A binder for this site on the CRM domain-containing protein from Leptotrichiaceae faced a mixed chemical problem. Aromatic side chains on a strand and aliphatic ones on a neighboring helix formed a nonpolar patch, bordered by acidic, basic and uncharged polar groups. Covering such a patch releases water, but any polar group buried along the way needs a new partner.

The target sequence: MNSKERNFLRKRAHGLEPVVRVGKEGLTDMVIESIKSYIEKNELMKVKLLQNSLEDVNIELINEIETKAKCFFVGSVGKVMIFFKEKRDKNKLGEITKEFIEFKKKWREINE

The starting design, an 80-residue minibinder: SFKEDLEEIKKGMKKYKKFVEEKGKTDEDLKHLYEKLESAYDWFRDPYKKGPEPSESLNFTSQDALSSLELFLKRVREVQ

The predicted pose of the binder on its target:
Amino acid sequence: MNSKERNFLRKRAHGLEPVVRVGKEGLTDMVIESIKSYIEKNELMKVKLLQNSLEDVNIELINEIETKAKCFFVGSVGKVMIFFKEKRDKNKLGEITKEFIEFKKKWREINE
Amino acid sequence: SFKEDLEEIKKGMKKYKKFVEEKGKTDEDLKHLYEKLESAYDWFRDPYKKGPEPSESLNFTSQDALSSLELFLKRVREVQ
Repeated sequence: MNSKERNFLRKRAHGLEPVVRVGKEGLTDMVIESIKSYIEKNELMKVKLLQNSLEDVNIELINEIETKAKCFFVGSVGKVMIFFKEKRDKNKLGEITKEFIEFKKKWREINE
Repeated sequence: SFKEDLEEIKKGMKKYKKFVEEKGKTDEDLKHLYEKLESAYDWFRDPYKKGPEPSESLNFTSQDALSSLELFLKRVREVQ
């Protein structure tokens, strides 16, 4: 996923509310499962580190979420991270996956 | 050096592309780690080239991209 694709998804994430919050306990198995379950259905989500979290947004945290929840980091604003998971089943594509595929085709045409 | 790290990652991606295309059909972890490596390579190589500024809260380094390569290669060794 390149910077243009990430920017498209960040822009699409405007107006979304954080649906999973990470507090003092960090990335528990329950938090990871919540992220994995939500993003599989909804494709694009925000995850927020609460004020009293022991961490700021960092690469190790992002890598753990990406690896364990099988998703991809799009970007962050302060303590809010944005993740995306493209749906693979062509018969069950969500609206965001359809928009993302169309964006990639249009971008390829402009740069080829 | 950054240039050497970038070439190592690129060579790894090319070397295992066909392996992942076949084995990734039944090994979702392998497929995911390869795609994650591709994303890390794109961040490391050129975070600014094709759009607005990268995330202000993050500084990608060659170490972060090499970490993704190491995770991917570990999975390759497990499934060979």

Nothing was measured in the lab: every structure and every outcome came from a model's prediction of the interface.

At the start, the binder's second helix laid His32 and Glu35 against target Phe72, and Trp43 against target Arg6 and Phe73. Binder Asp29, Glu35 and Lys36 formed salt bridges with target Lys70, Arg88 and Glu66, respectively. On the binder's third helix, Leu58, Phe60 and Asp64 gathered around target Ile59. Each mutant was made from, and compared with, the working design, meaning the best binder up to that point.

The first mutant combined Ser39→Tyr in the second helix with Ser55→Leu in the third, and it ranked far better. Ser39 had only grazed the target, whereas the tyrosine lay against target Met1, Arg6 and Phe72 and hydrogen-bonded to the backbone of Phe73. Position 55 traded a hydrogen bond to the backbone of target Ser76 for nonpolar contact with Phe73. The pose shifted, and binder Asp46 gained a salt bridge to target Arg6. Fuller coverage of the aromatic patch probably helped, though neither mutation could be credited alone. Both entered the working design.

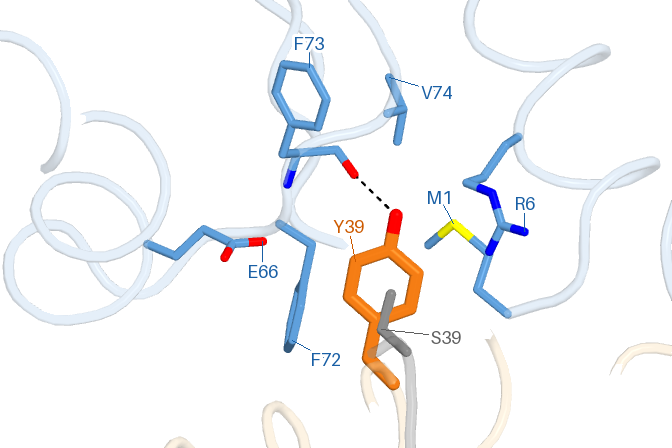
Ser39→Tyr, with the old side chain in gray, the new one in orange, and target residues including Met1, Arg6, Phe72 and Phe73 in blue. The close-ups each come from a single predicted structure, whose polar contacts are dashed; the discussion ignores those that don't recur across predictions.

Leu33→Trp in the second helix, together with Leu55→Val, was predicted to be severely damaging. Leu33 had been at the fringe of the interface near target Thr67, and Leu55 had rested on target Phe73. The mutant could not be placed reliably, so its contacts were unknown. The indole may have been too bulky, or the valine too short to reach the ring.

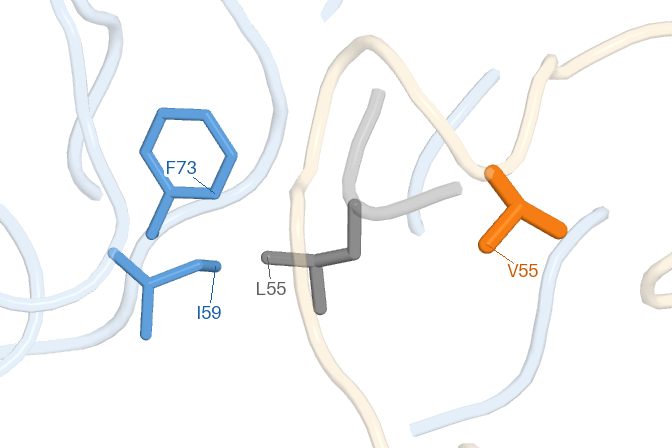
Leu55→Val near target Ile59 and Phe73, with the mutant laid onto the earlier design's pose.

With Lys49→Arg, in the loop between the second and third helices, predicted affinity decreased. Lys49 had leaned on target Ser3 and hydrogen-bonded to it through its own backbone, while the arginine hardly reached that serine. Since the positive charge was conserved, the broader guanidinium group may have changed how the loop sat.

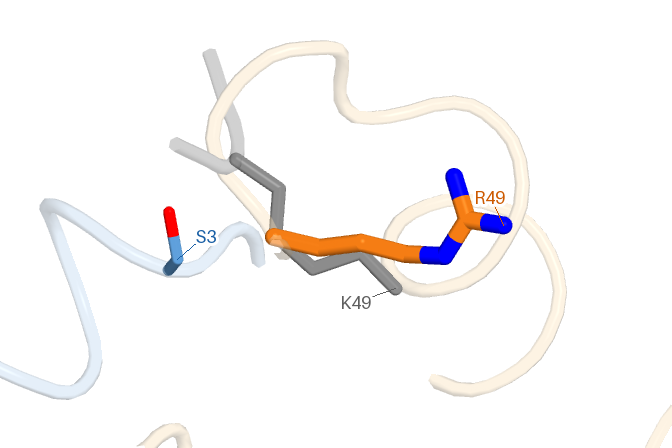
Lys49→Arg beside target Ser3.

Tyr48→His, in the same loop, ranked worse. The tyrosine had spanned both ends of the target chain, touching Asn2, Lys4, Trp107 and Asn111. Histidine kept only the backbone hydrogen bond to target Ser3, and binder Asp46 lost its salt bridge to target Arg6. The smaller, more polar ring apparently anchored the loop less well.

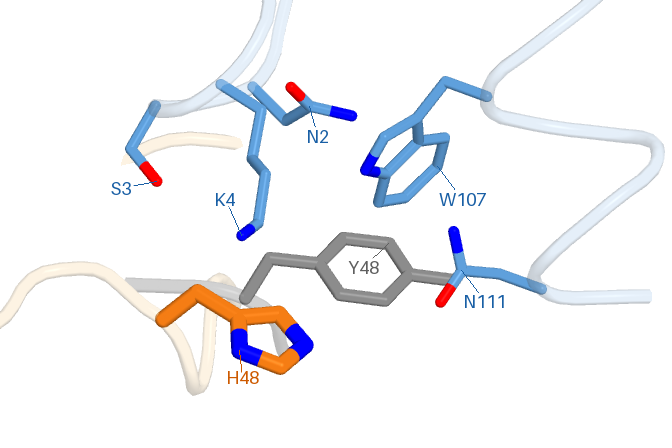
Tyr48→His among target Asn2, Ser3, Lys4, Trp107 and Asn111.

Pairing Glu28→Lys in the second helix with Leu55→Tyr was computed to be highly unfavorable. Glu28 had formed a salt bridge with target Lys70, so the reversal would bring positive charges together, while tyrosine might not fit where leucine had met target Phe73. No dependable pose emerged, and either mutation could have been responsible.

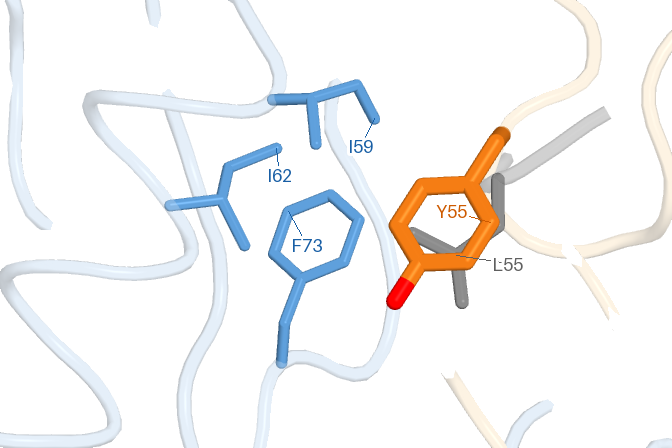
Leu55→Tyr with target Ile59, Ile62 and Phe73.

His32→Phe, in the second helix, was predicted to be tolerated, ranking about level with the working design. Phenylalanine gave up the hydrogen bond to the backbone of target Glu66, but stayed against target Lys70, Cys71 and Phe72 and added packing with Glu66 and Thr67. That extra surface may have offset the missing bond and some packing lost elsewhere. The working design kept histidine.

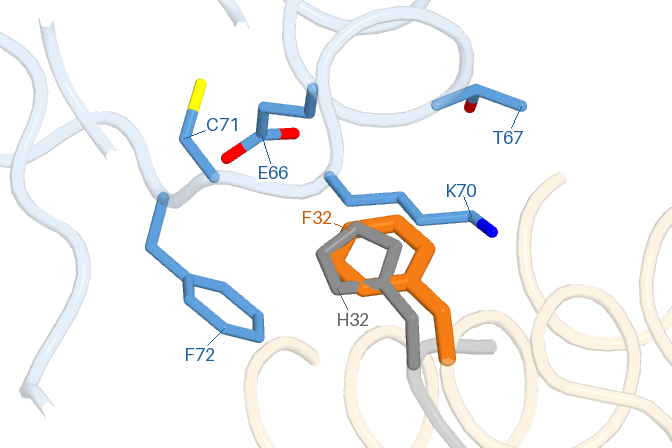
His32→Phe alongside target Glu66, Thr67, Lys70, Cys71 and Phe72.

Predicted affinity fell sharply for the mutant carrying Asp46→Lys in the loop and Leu71→Met in the third helix. Asp46 had hydrogen-bonded to target Ser3 and paired with target Arg6, whereas lysine found no stable partner. Methionine made fuller contact with target Thr67 than leucine had, but the pose shifted and binder Tyr48 left target Trp107. Placing a positive charge beside the target's arginine was a plausible cause, although it was not tested alone.

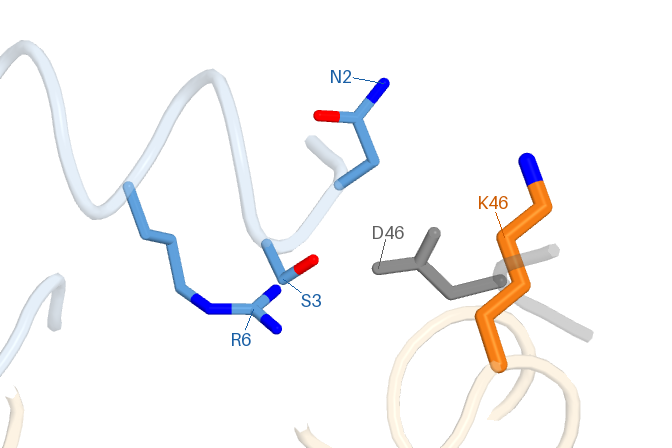
Asp46→Lys near target Asn2, Ser3 and Arg6.

Lys36→Ser and Asp42→Tyr, both in the second helix, together ranked far worse. Lys36 had joined target Asn63 by a hydrogen bond and target Glu66 by a salt bridge, and Asp42 had hydrogen-bonded to the backbone of target Met1. The resulting complex was too uncertain to interpret. Serine lacks lysine's reach and charge, and tyrosine is a poor copy of a small carboxylate, so both polar anchors may have been lost.

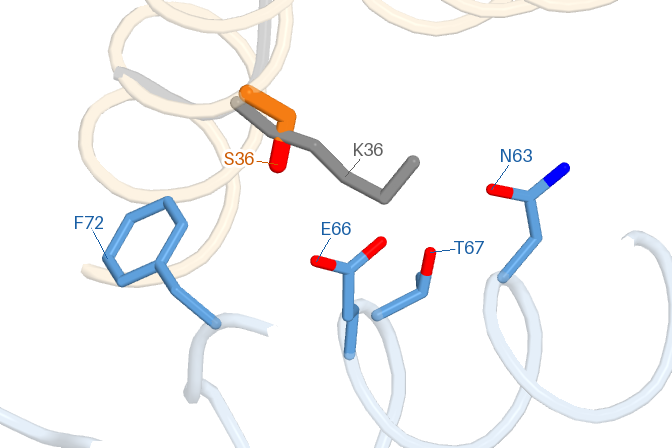
Lys36→Ser, superimposed on the earlier design's pose, with target Asn63, Glu66, Thr67 and Phe72.

Lys36→Asn with Leu58→Tyr in the third helix was predicted to impair binding greatly. Asparagine can hydrogen-bond but could not replace the salt bridge to target Glu66. Leu58 had nestled among target Val57, Ile59 and Phe73, where a larger, hydroxyl-bearing ring might be crowded. The mutant had no trustworthy pose, and because both replacements of Lys36 came with a second mutation, the lysine's own importance remained unresolved.

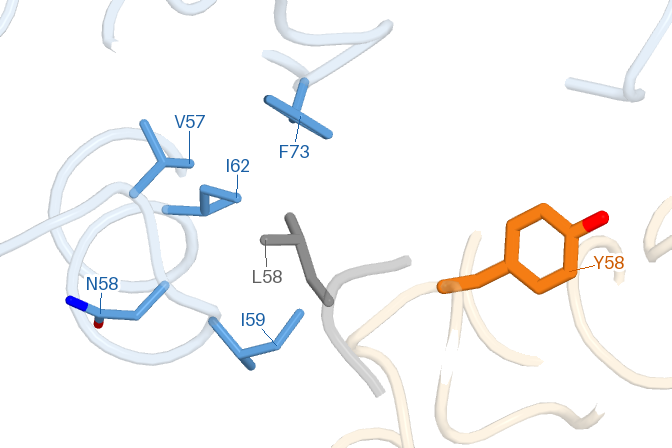
Leu58→Tyr, overlaid on the earlier design's pose, near target Val57, Ile59, Ile62 and Phe73.

Tyr39→Phe produced a large increase in predicted affinity. Removing the hydroxyl ended the hydrogen bond to the backbone of target Phe73, yet the ring stayed against target Met1 and Phe72, and the residue's backbone now bonded to target Arg6. In the shifted pose, binder Trp43 gained a hydrogen bond to target Ser3, while binder Asp46 lost its salt bridge. The ring seemed to be the useful part of tyrosine, and burying the hydroxyl may have cost more than its bond returned. Phe39 was carried forward.

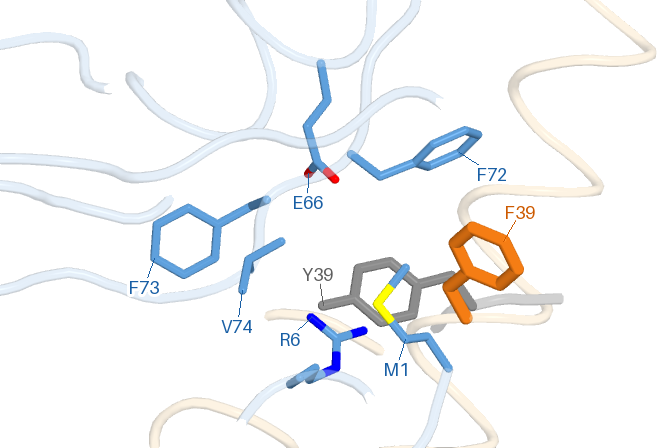
Tyr39→Phe with target Met1, Arg6, Phe72 and Phe73.

In the loop, Lys50→Pro was computed to be strongly unfavorable. Lysine had only brushed target Ser3 and Arg10, and proline made no lasting contact, so local contacts explained little. Elsewhere, binder Phe39 and Trp43 lost their hydrogen bonds to target Arg6 and Ser3. Proline restricts the backbone and may have reshaped the loop enough to disturb the preceding helix.

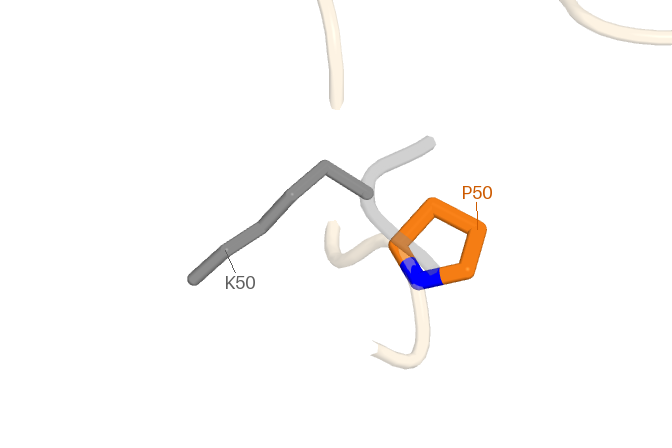
Lys50→Pro, with no target residue close enough to be drawn.

A mutant with Leu33→Met in the second helix and Phe60→Val in the third ranked far worse. Leu33 had scarcely met target Thr67, but Phe60 had covered target Ile59, Ile62 and Phe73. Valine would probably leave part of that nonpolar cluster bare. With no reliable placement and no single mutant, however, a contribution from the methionine could not be excluded.

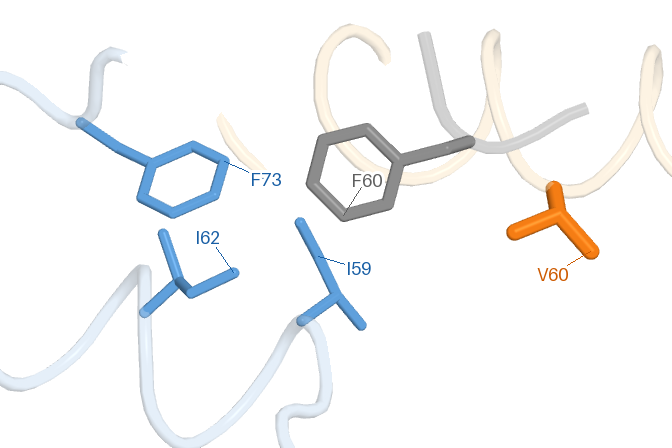
Phe60→Val, placed in the earlier design's pose, facing target Ile59, Ile62 and Phe73.

Glu35→Gln, in the second helix, left predicted affinity essentially unchanged. Glutamine still lay against target Phe72, and a hydrogen bond to target Arg88 replaced the salt bridge. A polar side chain of the same length thus appeared sufficient, even without a charge. Glu35 stayed in the working design.

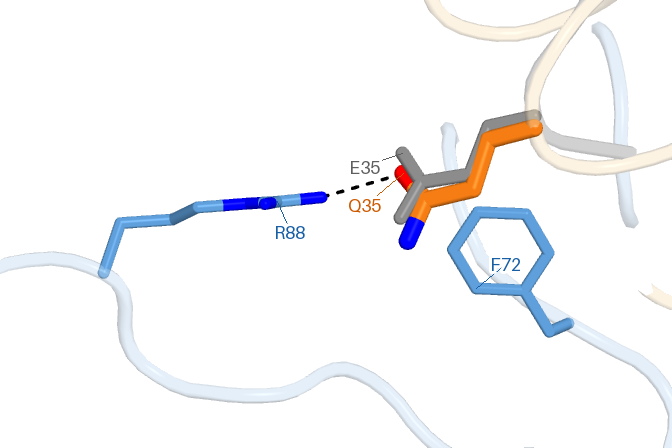
Glu35→Gln beside target Phe72 and Arg88.

On the third helix, Ser67→Arg was predicted to be very damaging. Serine had hydrogen-bonded to target Asn63, whereas arginine held no consistent contact. The binder shifted, losing the packing of its Lys36 against that asparagine and of its Asp42 against target Met1. The position seemed to suit a short polar group better than a long charged one.

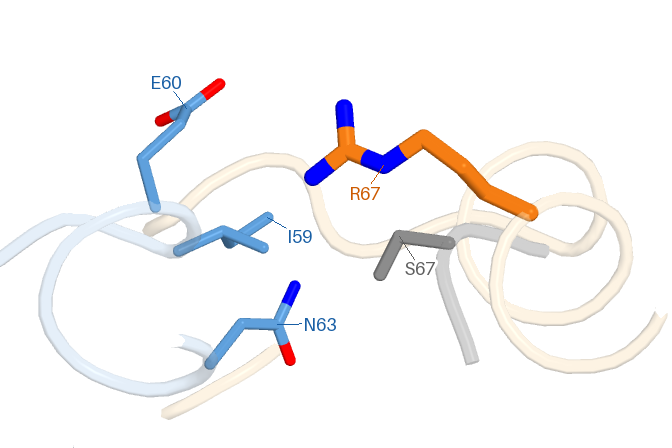
Ser67→Arg near target Ile59, Glu60 and Asn63.

His32→Ile ranked far below the working design. Histidine had bonded to the backbone of target Glu66 and lain across target Lys70, Cys71 and Phe72, but the mutant yielded no credible complex. Phenylalanine had been tolerated earlier without that hydrogen bond, so the likelier problem was the exchange of a flat ring for a branched aliphatic group.

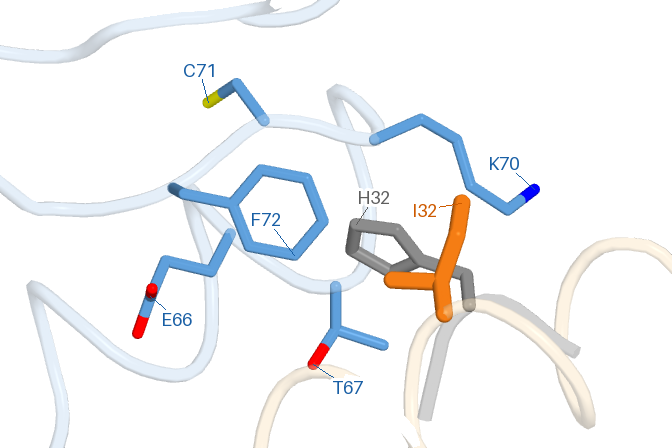
His32→Ile, laid onto the earlier design's pose, with target Glu66, Lys70, Cys71 and Phe72.

For His32→Gly, predicted affinity dropped steeply, and the binder's position was again uncertain. Glycine removes the side chain that had met target Lys70, Cys71 and Phe72, and it also tends to destabilize helices. Taken with the phenylalanine and isoleucine mutants, this suggested a preference for an aromatic ring here.

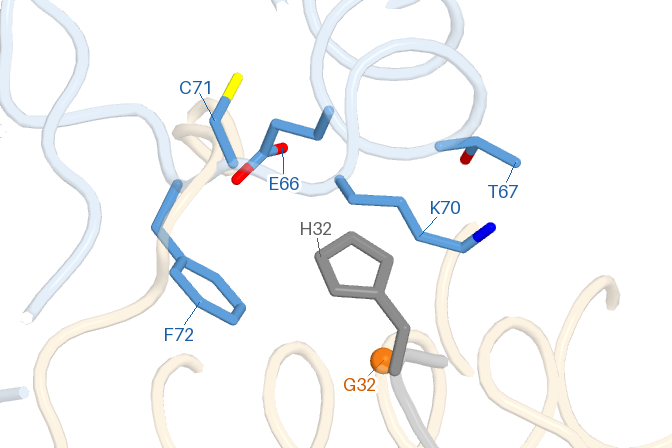
His32→Gly, superimposed on the earlier design's pose, near target Glu66, Lys70, Cys71 and Phe72.

Leu71→Arg, in the third helix, was predicted to impair binding severely. Leucine had rested against target Asn63 in the working design, and arginine hydrogen-bonded to it instead. The pose shifted, however, separating binder Lys36 from that asparagine and breaking the bond between the backbone of binder Phe39 and target Arg6. Accommodating the long charged chain apparently cost more than the new contacts supplied.

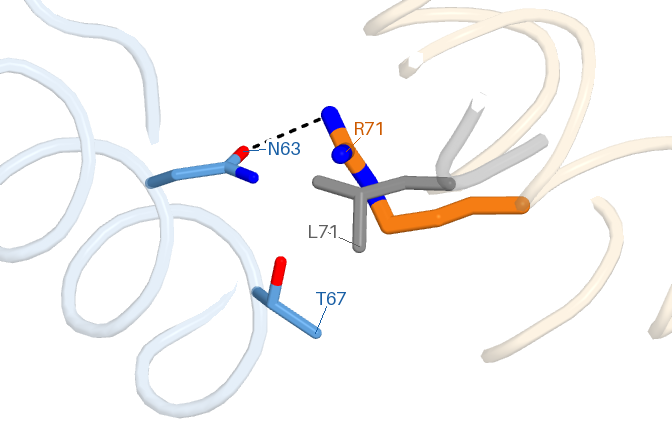
Leu71→Arg with target Asn63 and Thr67.

The combination of Trp43→Ile in the second helix and Gln63→Leu in the third was computed to be highly unfavorable. Trp43 had covered target Ser3, Arg6 and Phe73 and hydrogen-bonded to the serine, while binder Gln63 had only skimmed target Ile59. Loss of the broad indole was the more obvious explanation, but the mutant could not be positioned with confidence and the two effects were not separated.

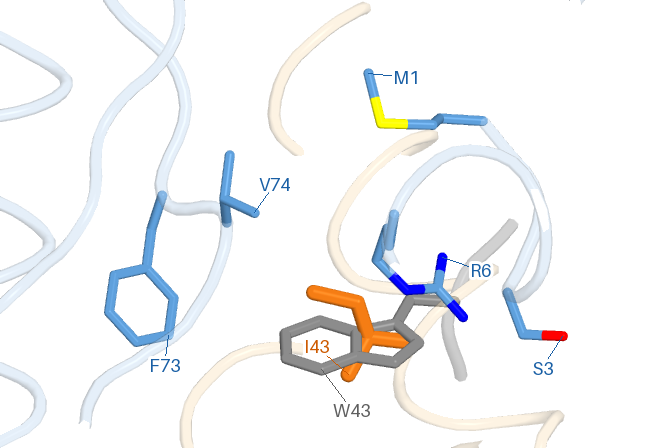
Trp43→Ile, overlaid on the earlier design's pose, among target Met1, Ser3, Arg6, Phe73 and Val74.

Asp64→Tyr, in the third helix, was predicted to improve binding. Aspartate had touched target Ile59 while holding its negative charge close to target Glu66. Tyrosine extended across target Ile59, Ile62, Glu66 and Phe73 and hydrogen-bonded to the glutamate, although binder Trp43 lost its bond to target Ser3. The mutation probably relieved repulsion and covered more of the nonpolar patch, with the hydroxyl finding a partner at its edge. Tyr64 joined the working design.

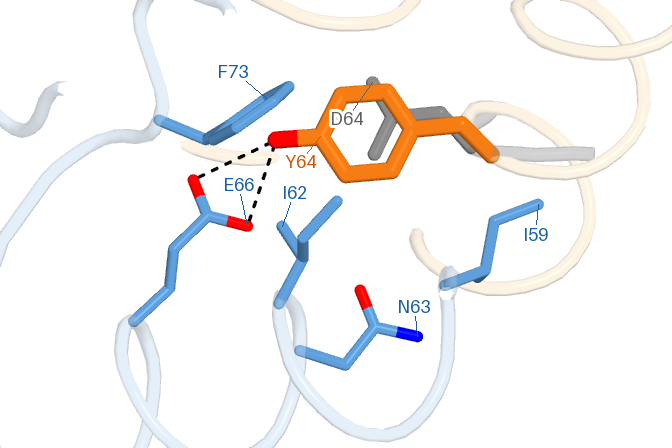
Asp64→Tyr with target Ile59, Ile62, Asn63, Glu66 and Phe73.

That mutant was the best design overall, differing from the start by Ser39→Phe, Ser55→Leu and Asp64→Tyr. It ranked far better than the starting design, and its interface was predicted with confidence.

The final sequence: SFKEDLEEIKKGMKKYKKFVEEKGKTDEDLKHLYEKLEFAYDWFRDPYKKGPEPLESLNFTSQYALSSLELFLKRVREVQ

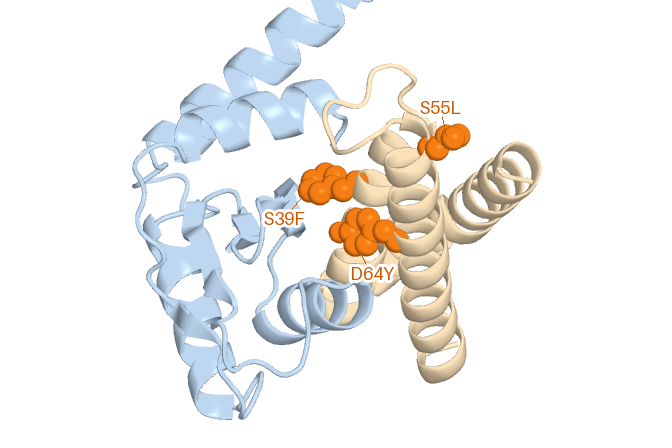
The whole final complex, with the target in pale blue, the binder in pale orange, and the side chains that differ from the start as orange spheres.

Overall, the predictions favored a binder that covered the target's nonpolar patch with aromatic rings from two helices. Against target Phe72, they favored histidine or phenylalanine at binder position 32 and phenylalanine over tyrosine at 39. Around target Ile59, Ile62 and Phe73, they favored tyrosine over aspartate at binder position 64, where the hydroxyl could reach target Glu66. Binder Trp43 and Phe60 completed the cover over target Phe73, though each was replaced only in a double mutant. Binder Leu55 was never tested alone and was not among the final contacts.

At the rim, the best-ranked design kept binder Asp29 paired with target Lys70, binder Lys36 with target Asn63 and Glu66, and binder Asp42 and Asp46 with the target's N-terminal residues. Near target Asn63, the predictions favored a small polar serine at binder position 67 and leucine at 71, while position 35 accepted glutamate or glutamine. They argued against isoleucine or glycine at binder position 32, arginine at 67 or 71, and an acid at 64 facing target Glu66. In the binder's loop, they favored keeping Tyr48, Lys49 and Lys50 over histidine, arginine and proline, respectively.